# Nanobody recognition of the acetylase RimI

A histidine on a β-strand, with acidic and aliphatic side chains for neighbours, is the most distinctive residue of the site considered here. The target is the ribosomal protein S18 acetylase RimI from Alicyclobacillus, and the binder is a 122-residue nanobody. All structures and effects on binding come from computer prediction, not from laboratory measurement.

Target sequence: MTLTFRLATPSEAELIHAITQDAWEEYRHVAGSSSAFDETPEQIEKALTNGTFMAVLGLLDGETPVLSVRFTLTDHLYFSRLGVRSAHQGRGYARMALAWMEDFAQKRGVREIHCTVRASVPRNVYLYESMGYRKIDEQTVVKSPDVQLIVWTMAKSI

Starting nanobody: QVQLQESGGGLVQAGGSLRLSCAASGRTFNIIRTGWFRQAPGKEREFVAAVYTSSGRTYNADSVKGRFTISRDNAKNTVSLQMNSLKPEDTAVYYCAAQELDDYDDGVTYYWGQGTQVTVSS

Co-folded model of the target and the binder:
Amino acid sequence: MTLTFRLATPSEAELIHAITQDAWEEYRHVAGSSSAFDETPEQIEKALTNGTFMAVLGLLDGETPVLSVRFTLTDHLYFSRLGVRSAHQGRGYARMALAWMEDFAQKRGVREIHCTVRASVPRNVYLYESMGYRKIDEQTVVKSPDVQLIVWTMAKSI
Amino acid sequence: QVQLQESGGGLVQAGGSLRLSCAASGRTFNIIRTGWFRQAPGKEREFVAAVYTSSGRTYNADSVKGRFTISRDNAKNTVSLQMNSLKPEDTAVYYCAAQELDDYDDGVTYYWGQGTQVTVSS
Repeated sequence: MTLTFRLATPSEAELIHAITQDAWEEYRHVAGSSSAFDETPEQIEKALTNGTFMAVLGLLDGETPVLSVRFTLTDHLYFSRLGVRSAHQGRGYARMALAWMEDFAQKRGVREIHCTVRASVPRNVYLYESMGYRKIDEQTVVKSPDVQLIVWTMAKSI
Repeated sequence: QVQLQESGGGLVQAGGSLRLSCAASGRTFNIIRTGWFRQAPGKEREFVAAVYTSSGRTYNADSVKGRFTISRDNAKNTVSLQMNSLKPEDTAVYYCAAQELDDYDDGVTYYWGQGTQVTVSS
């Protein structure tokens, strides 16, 4: 089986939404949960149409979408919501997507790739560290009066 | 929800200095990074410098390294760009930009100021 990547179109917003909802299910009942559960396909379609963000799909054998990630490209590539469908997790697909995005950025003369991650999710921190990302910033995000999240910005020079 | 106001632009001779300021107001508590971009007539907007709110880590474009210094005054919610040894090729409209952590907590939104003109004469 071969995983390949390409940019998504606005018409693929429902697909991106479905992958995100599937991949994020583990956060549904965790304190702070995730704003991903409030997202709609219409919001994704508008963002892709307006250029608020771009998105990448990961396809098994060129047909089966199992991964999506959102990004913006300014002086650096900033990515978010890297998700792998639950049935396909644990196979190194997130790592392959990161490598693809680094190559995508390098080809466009971009020398930095950044993301944000919850400090309370050590598996994601470990993944990014193993790919050469390091913590460069930390901020507390207030989700509600009773819920705060510590968010790290992680970065890699490419 | 975030408003950015630039100031400090103007006309200066080559070799001179200017200091730009960017004041942020509104819902500023989730701004993680503020910086400067510039756009000369007929050219694409290009990155100049940026600073992270919490760590103070800075980034500079190669074309301005050693000449421009970005800094942040946390008490005043302002970011400044000290521009020394100015050259005619630094002539551009300079835009302040801020990255705010999304209400979704894992994305960012860019906000842009209106721009301030910097003109460097030879």

Residues are numbered sequentially along each chain, with no antibody numbering scheme. Each variant is made from the best design so far and compared with it.

## 1. Y52V

The binder's Tyr52, in CDR2, hydrogen-bonds to that histidine, His114, and lies against it and the target's Ile136, Asp137 and Thr153. With Y52V, predicted affinity falls sharply, and the replacement is discarded. No reliable binding pose emerges, probably because valine can neither span this patch nor form the hydrogen bond.

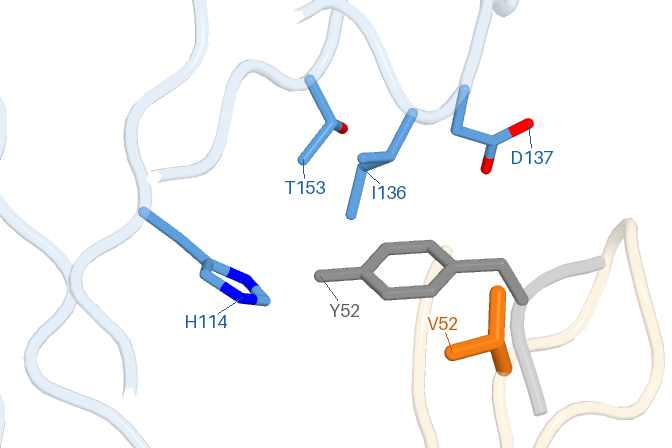
Y52V with target His114, Ile136, Asp137 and Thr153; in close-ups the old side chain is gray, the new one orange and target residues blue. In every panel, a dashed line is a polar contact in that particular model; the text follows the consensus of the predictions, so the two can differ.

## 2. Y59V

Also in CDR2, Tyr59 rests on the target's Glu112 and His114. Y59V is predicted to be harmful and is dropped. Valine only grazes target Asp75, while the binder's Tyr52 loses His114 and Thr153. The larger ring may therefore help hold Tyr52 in position.

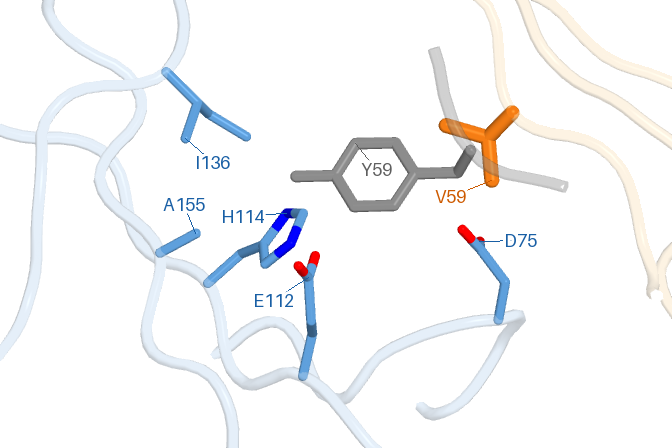
Y59V with target Asp75, Glu112 and His114.

## 3. D103N

Asp103, in CDR3, makes only marginal contact with the target's Ser35. Predicted affinity rises with D103N, which becomes the best design so far. The asparagine's backbone hydrogen-bonds to target Lys143. Removing one charge from a run of acidic residues may let the loop settle more favourably.

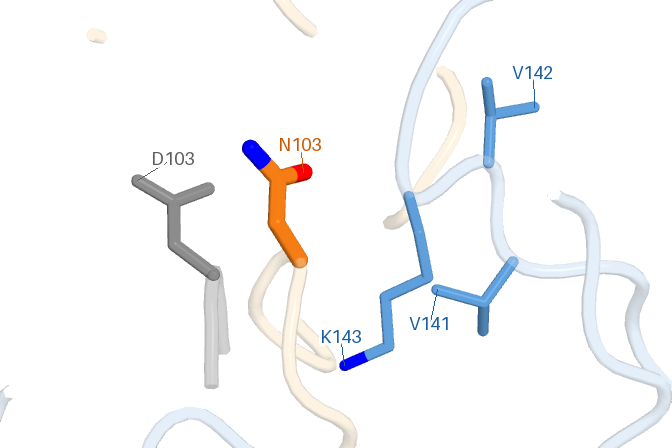
D103N with target Val141, Val142 and Lys143.

## 4. D106T

The CDR3 residue Asp106 lies against the target's Arg81 and forms a salt bridge with it. Predicted affinity is lower for D106T, so aspartate stays. Threonine still touches Arg81 but cannot pair with its charge, a loss that a new hydrogen bond from binder Asp105 to target Ser34 apparently fails to offset.

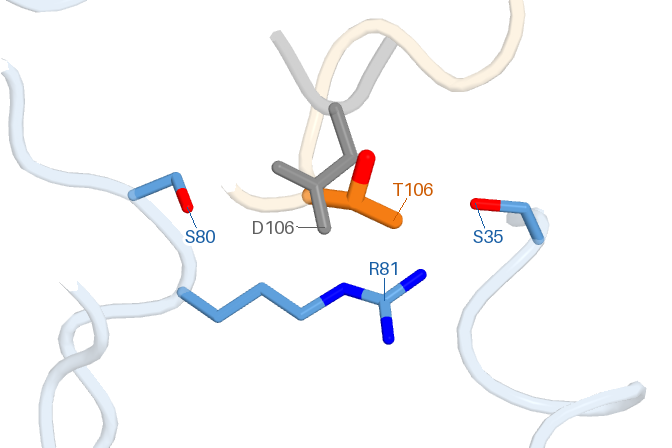
D106T with target Ser35, Ser80 and Arg81.

## 5. Y104R

Tyr104 of CDR3 contacts the target's Ser34, Ser35 and Lys143, and its backbone hydrogen-bonds to the lysine. Y104R lowers predicted affinity and is not kept. Arginine retains only Ser35. It probably packs less well than the ring, and its charge may be unwelcome near target Lys143 and Arg81.

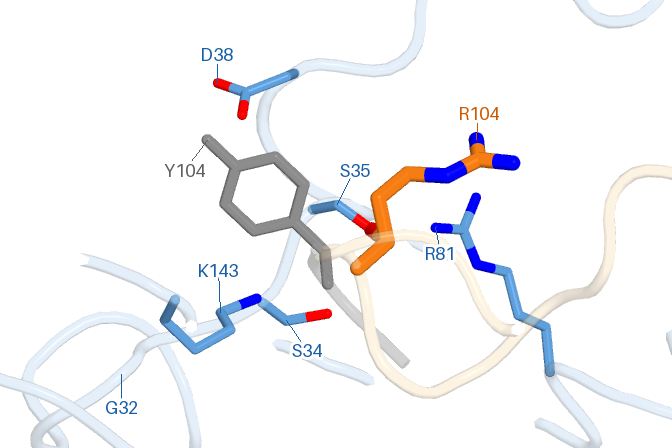
Y104R with target Ser34, Ser35, Arg81 and Lys143.

## 6. S55D

In CDR2, Ser55 hydrogen-bonds to the backbone of target Ile136 and engages Asp137 through both side chain and backbone. S55D is predicted to be severely harmful and is rejected. The new aspartate has no stable contact, and the bond from binder Tyr52 to target His114 disappears. Repulsion from Asp137 is the likely cause.

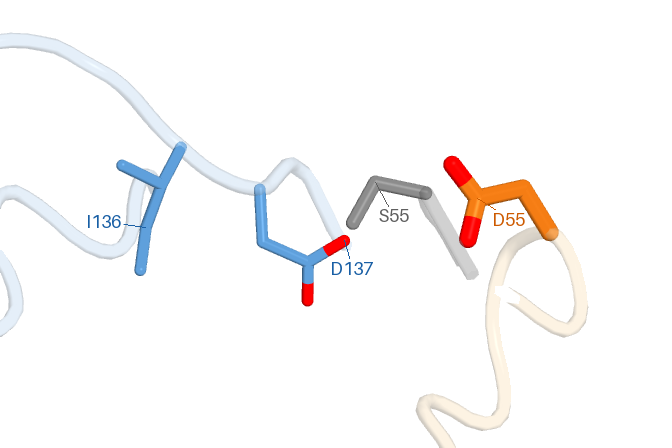
S55D with target Ile136 and Asp137.

## 7. D102E, G107T and V108P

These replacements all lie in CDR3. Asp102 brushes the target's Ser35, Arg81 and Val141, Gly107 brushes its Tyr78, and Val108 sits against that same tyrosine. Together they reduce predicted affinity, and none is retained.

Glu102 finds no lasting partner, Thr107 hydrogen-bonds to target Ser80, and Pro108 stays on Tyr78. The binder's Leu101 and Tyr104 lose target Val151 and Lys143, respectively. The loop may be distorted, but no single replacement can be blamed.

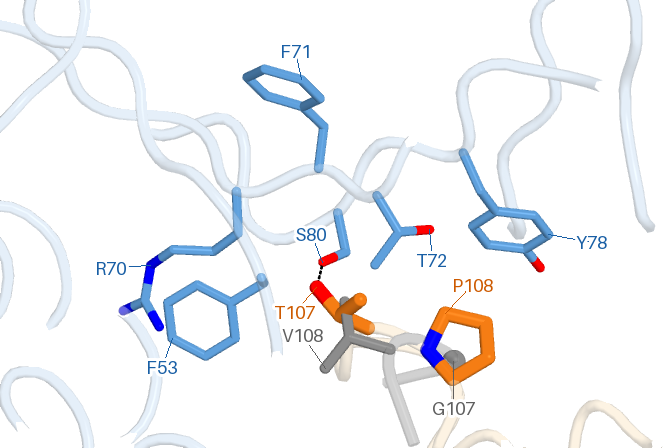
G107T and V108P with target Phe53, Tyr78 and Ser80.

## 8. Y52R

Y52R exchanges the CDR2 tyrosine that contacts target His114, Ile136, Asp137 and Thr153 for arginine. Predicted affinity is much lower, and tyrosine remains. Arginine forms a salt bridge with Asp137 and a hydrogen bond with Thr153, but leaves His114, while binder Phe29, Ser54 and Ser55 each lose a hydrogen bond. Taken with Y52V, this suggests that the patch needs the shape and hydroxyl of tyrosine, for which length and charge are no substitute.

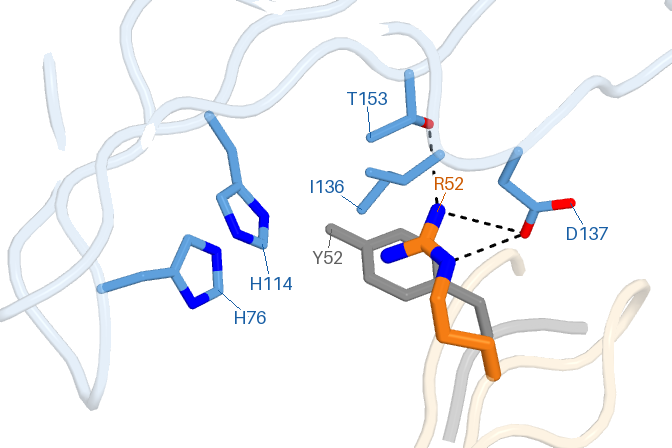
Y52R with target His114, Ile136, Asp137 and Thr153.

## 9. S55G, R57Y and N103R

In CDR2, Ser55 bonds to target Ile136 and Asp137, and Arg57 rests on Ile136 near the like charge of target Arg134. In CDR3, the backbone of Asn103 bonds to target Lys143. Predicted affinity falls for the combination, which is set aside.

Gly55 keeps only a backbone bond to Asp137. Tyr57 adds a hydrogen bond to target Glu112, and Arg103 a backbone bond to target Ser35. Lost contacts at position 55 and elsewhere may outweigh these gains, although the three effects cannot be separated.

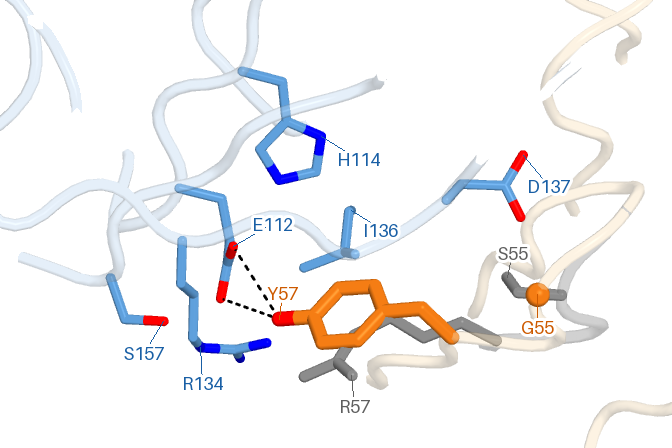
R57Y and S55G with target Glu112, Arg134, Ile136 and Asp137.

## 10. S54N

Ser54 of CDR2 hydrogen-bonds to the backbone of target Glu138. S54N is predicted to be helpful and is carried forward alongside D103N. Asparagine keeps that bond, adds one to target Gln139 and engages Asp137 through its backbone, although binder Ser55 loses its side-chain bond to Asp137. The amide seems well sized to follow this strand.

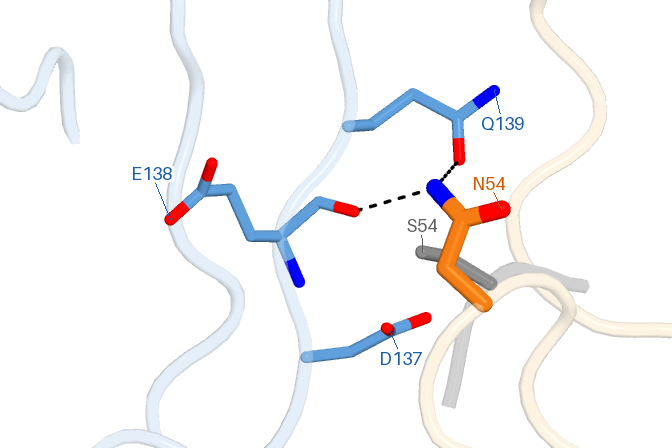
S54N with target Asp137, Glu138 and Gln139.

## 11. N54Q, Y59Q and Y110L

In CDR2, Asn54 bonds to the target's Asp137, Glu138 and Gln139, and Tyr59 covers its Glu112 and His114. Tyr110, in CDR3, touches target Thr72. Replacing all three makes predicted affinity fall steeply, so the variant is abandoned.

Gln54 shifts to target Gln139 and the Thr140 backbone, Gln59 scarcely reaches the surface, and Leu110 contacts target Thr72 and Thr74. Binder Tyr52 loses His114, as it does with Y59V. This fits a supporting role for Tyr59, though the other replacements may contribute.

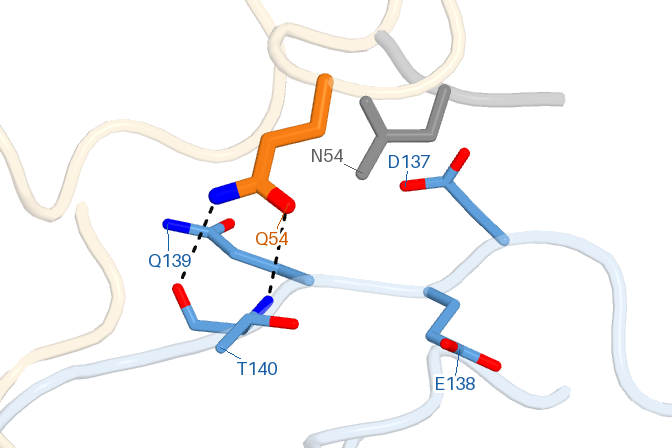
N54Q with target Asp137, Glu138, Gln139 and Thr140.

## 12. V108Q

The CDR3 residue Val108 leans on target Tyr78. V108Q is predicted to be harmless but brings no clear gain, so valine stays. Glutamine also reaches the target's Phe53 and Thr72 and hydrogen-bonds to its Ser80, while binder Asp106 trades a bond to target Ser34 for one to Ser80. The richer contacts do not explain the unchanged outcome.

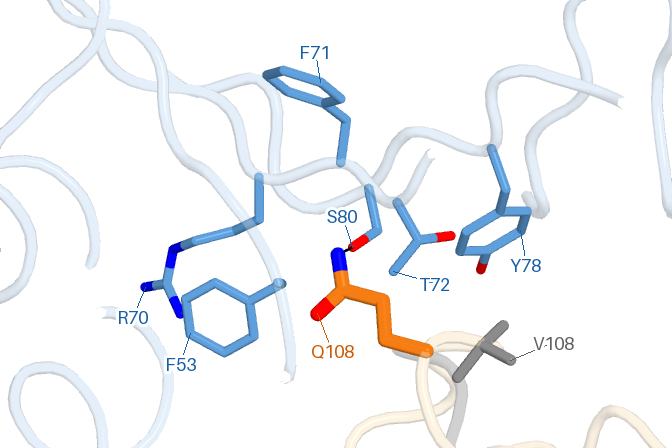
V108Q with target Phe53, Thr72, Tyr78 and Ser80.

## 13. Q99M, G107Y and V108A

Within CDR3, Gln99 lightly touches the target's His76 and Tyr78, Gly107 grazes its Tyr78 and Ser80, and Val108 rests on Tyr78. Predicted affinity is higher with the three replacements, and all join the best design so far.

Met99 and Ala108 both lie against Tyr78, to which the alanine's backbone also hydrogen-bonds. Tyr107 spreads over target Phe53, Ser80 and Arg81. Better packing plausibly compensates for the loss of the salt bridge between binder Asp106 and Arg81, but the credit belongs to the set.

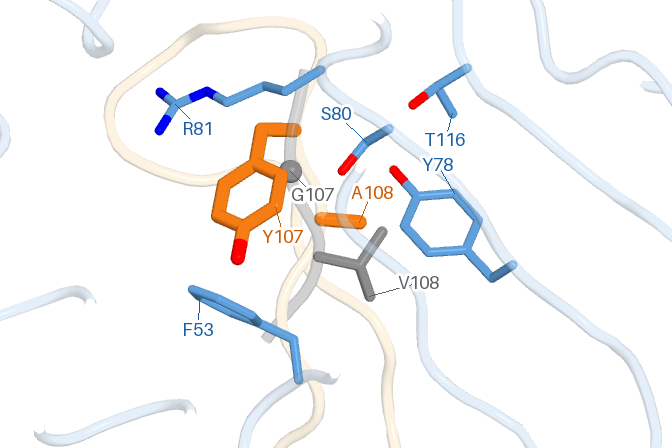
G107Y and V108A with target Phe53, Tyr78, Ser80 and Arg81.

## 14. N30S, Y107E and Y110S

Asn30, in CDR1, skims the target's Thr140 and Val141. In CDR3, Tyr107 covers target Phe53, Ser80 and Arg81, while Tyr110 contacts target Thr72 and hydrogen-bonds to Thr74. Predicted affinity is essentially unchanged by these replacements, which are not adopted.

Neither serine holds a contact. Glu107 gives up Phe53 but forms a salt bridge with Arg81, and binder Asp106 gains one with target Arg118. The new charge pairs may balance the lost aromatic packing.

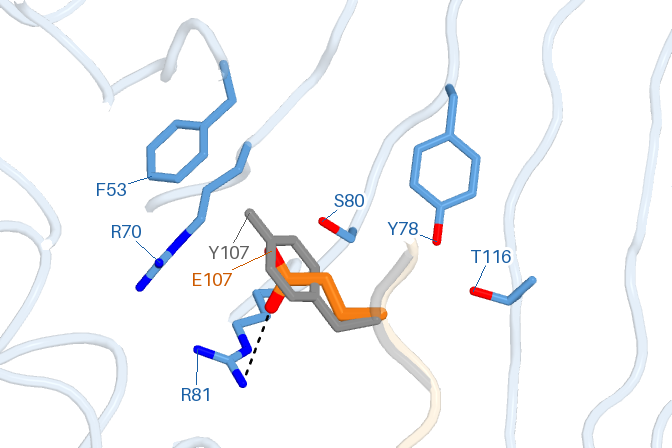
Y107E with target Phe53, Ser80 and Arg81.

## 15. L101S

Leu101 of CDR3 sits against the target's Gln139 and Val151. L101S is predicted to be harmful, and leucine is retained. Serine hydrogen-bonds to target Tyr78 instead, and binder Asp105 loses its hold on target Ser35. The leucine's nonpolar bulk probably fills this space and steadies the loop.

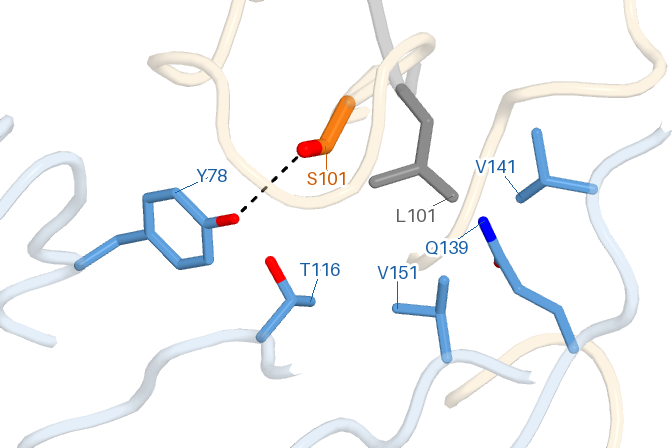
L101S with target Tyr78, Gln139 and Val151.

## The resulting design

The best design overall is variant 13, which carries S54N, Q99M, D103N, G107Y and V108A. Its interface is modelled with confidence, and its predicted affinity is much higher than that of the starting nanobody.

Final nanobody: QVQLQESGGGLVQAGGSLRLSCAASGRTFNIIRTGWFRQAPGKEREFVAAVYTNSGRTYNADSVKGRFTISRDNAKNTVSLQMNSLKPEDTAVYYCAAMELDNYDDYATYYWGQGTQVTVSS

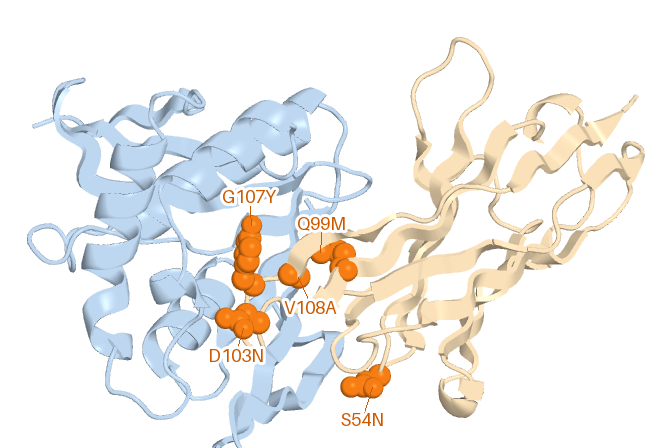
The final complex, with the target pale blue, the binder pale orange and side chains that differ from the start as orange spheres.

## What the target asks of a binder

In CDR2, the predictions favour Tyr52 against target His114, with Tyr59 beside it. Short, neutral hydrogen-bonding residues, Asn54 and Ser55, suit the target strand from Ile136 to Gln139. The binder's Arg33, never varied, pairs with target Asp75.

In CDR3, they favour nonpolar Leu101 against target Val151, neutral Asn103, and aromatic Tyr104 near target Lys143. Aspartates at 105 and 106 suit the region around target Arg81 and Arg118. Met99, Tyr107 and Ala108 are favoured as a group around target Tyr78 and Phe53, although positions 107, 108 and 110 tolerate alternatives in some combinations.

The predictions argue against giving up tyrosine at binder positions 52, 59 or 104, placing an acid at 55, and substituting serine at 101 or threonine at 106. They give little reason to pursue a new salt bridge or hydrogen bond that displaces established packing, especially around the target's His114.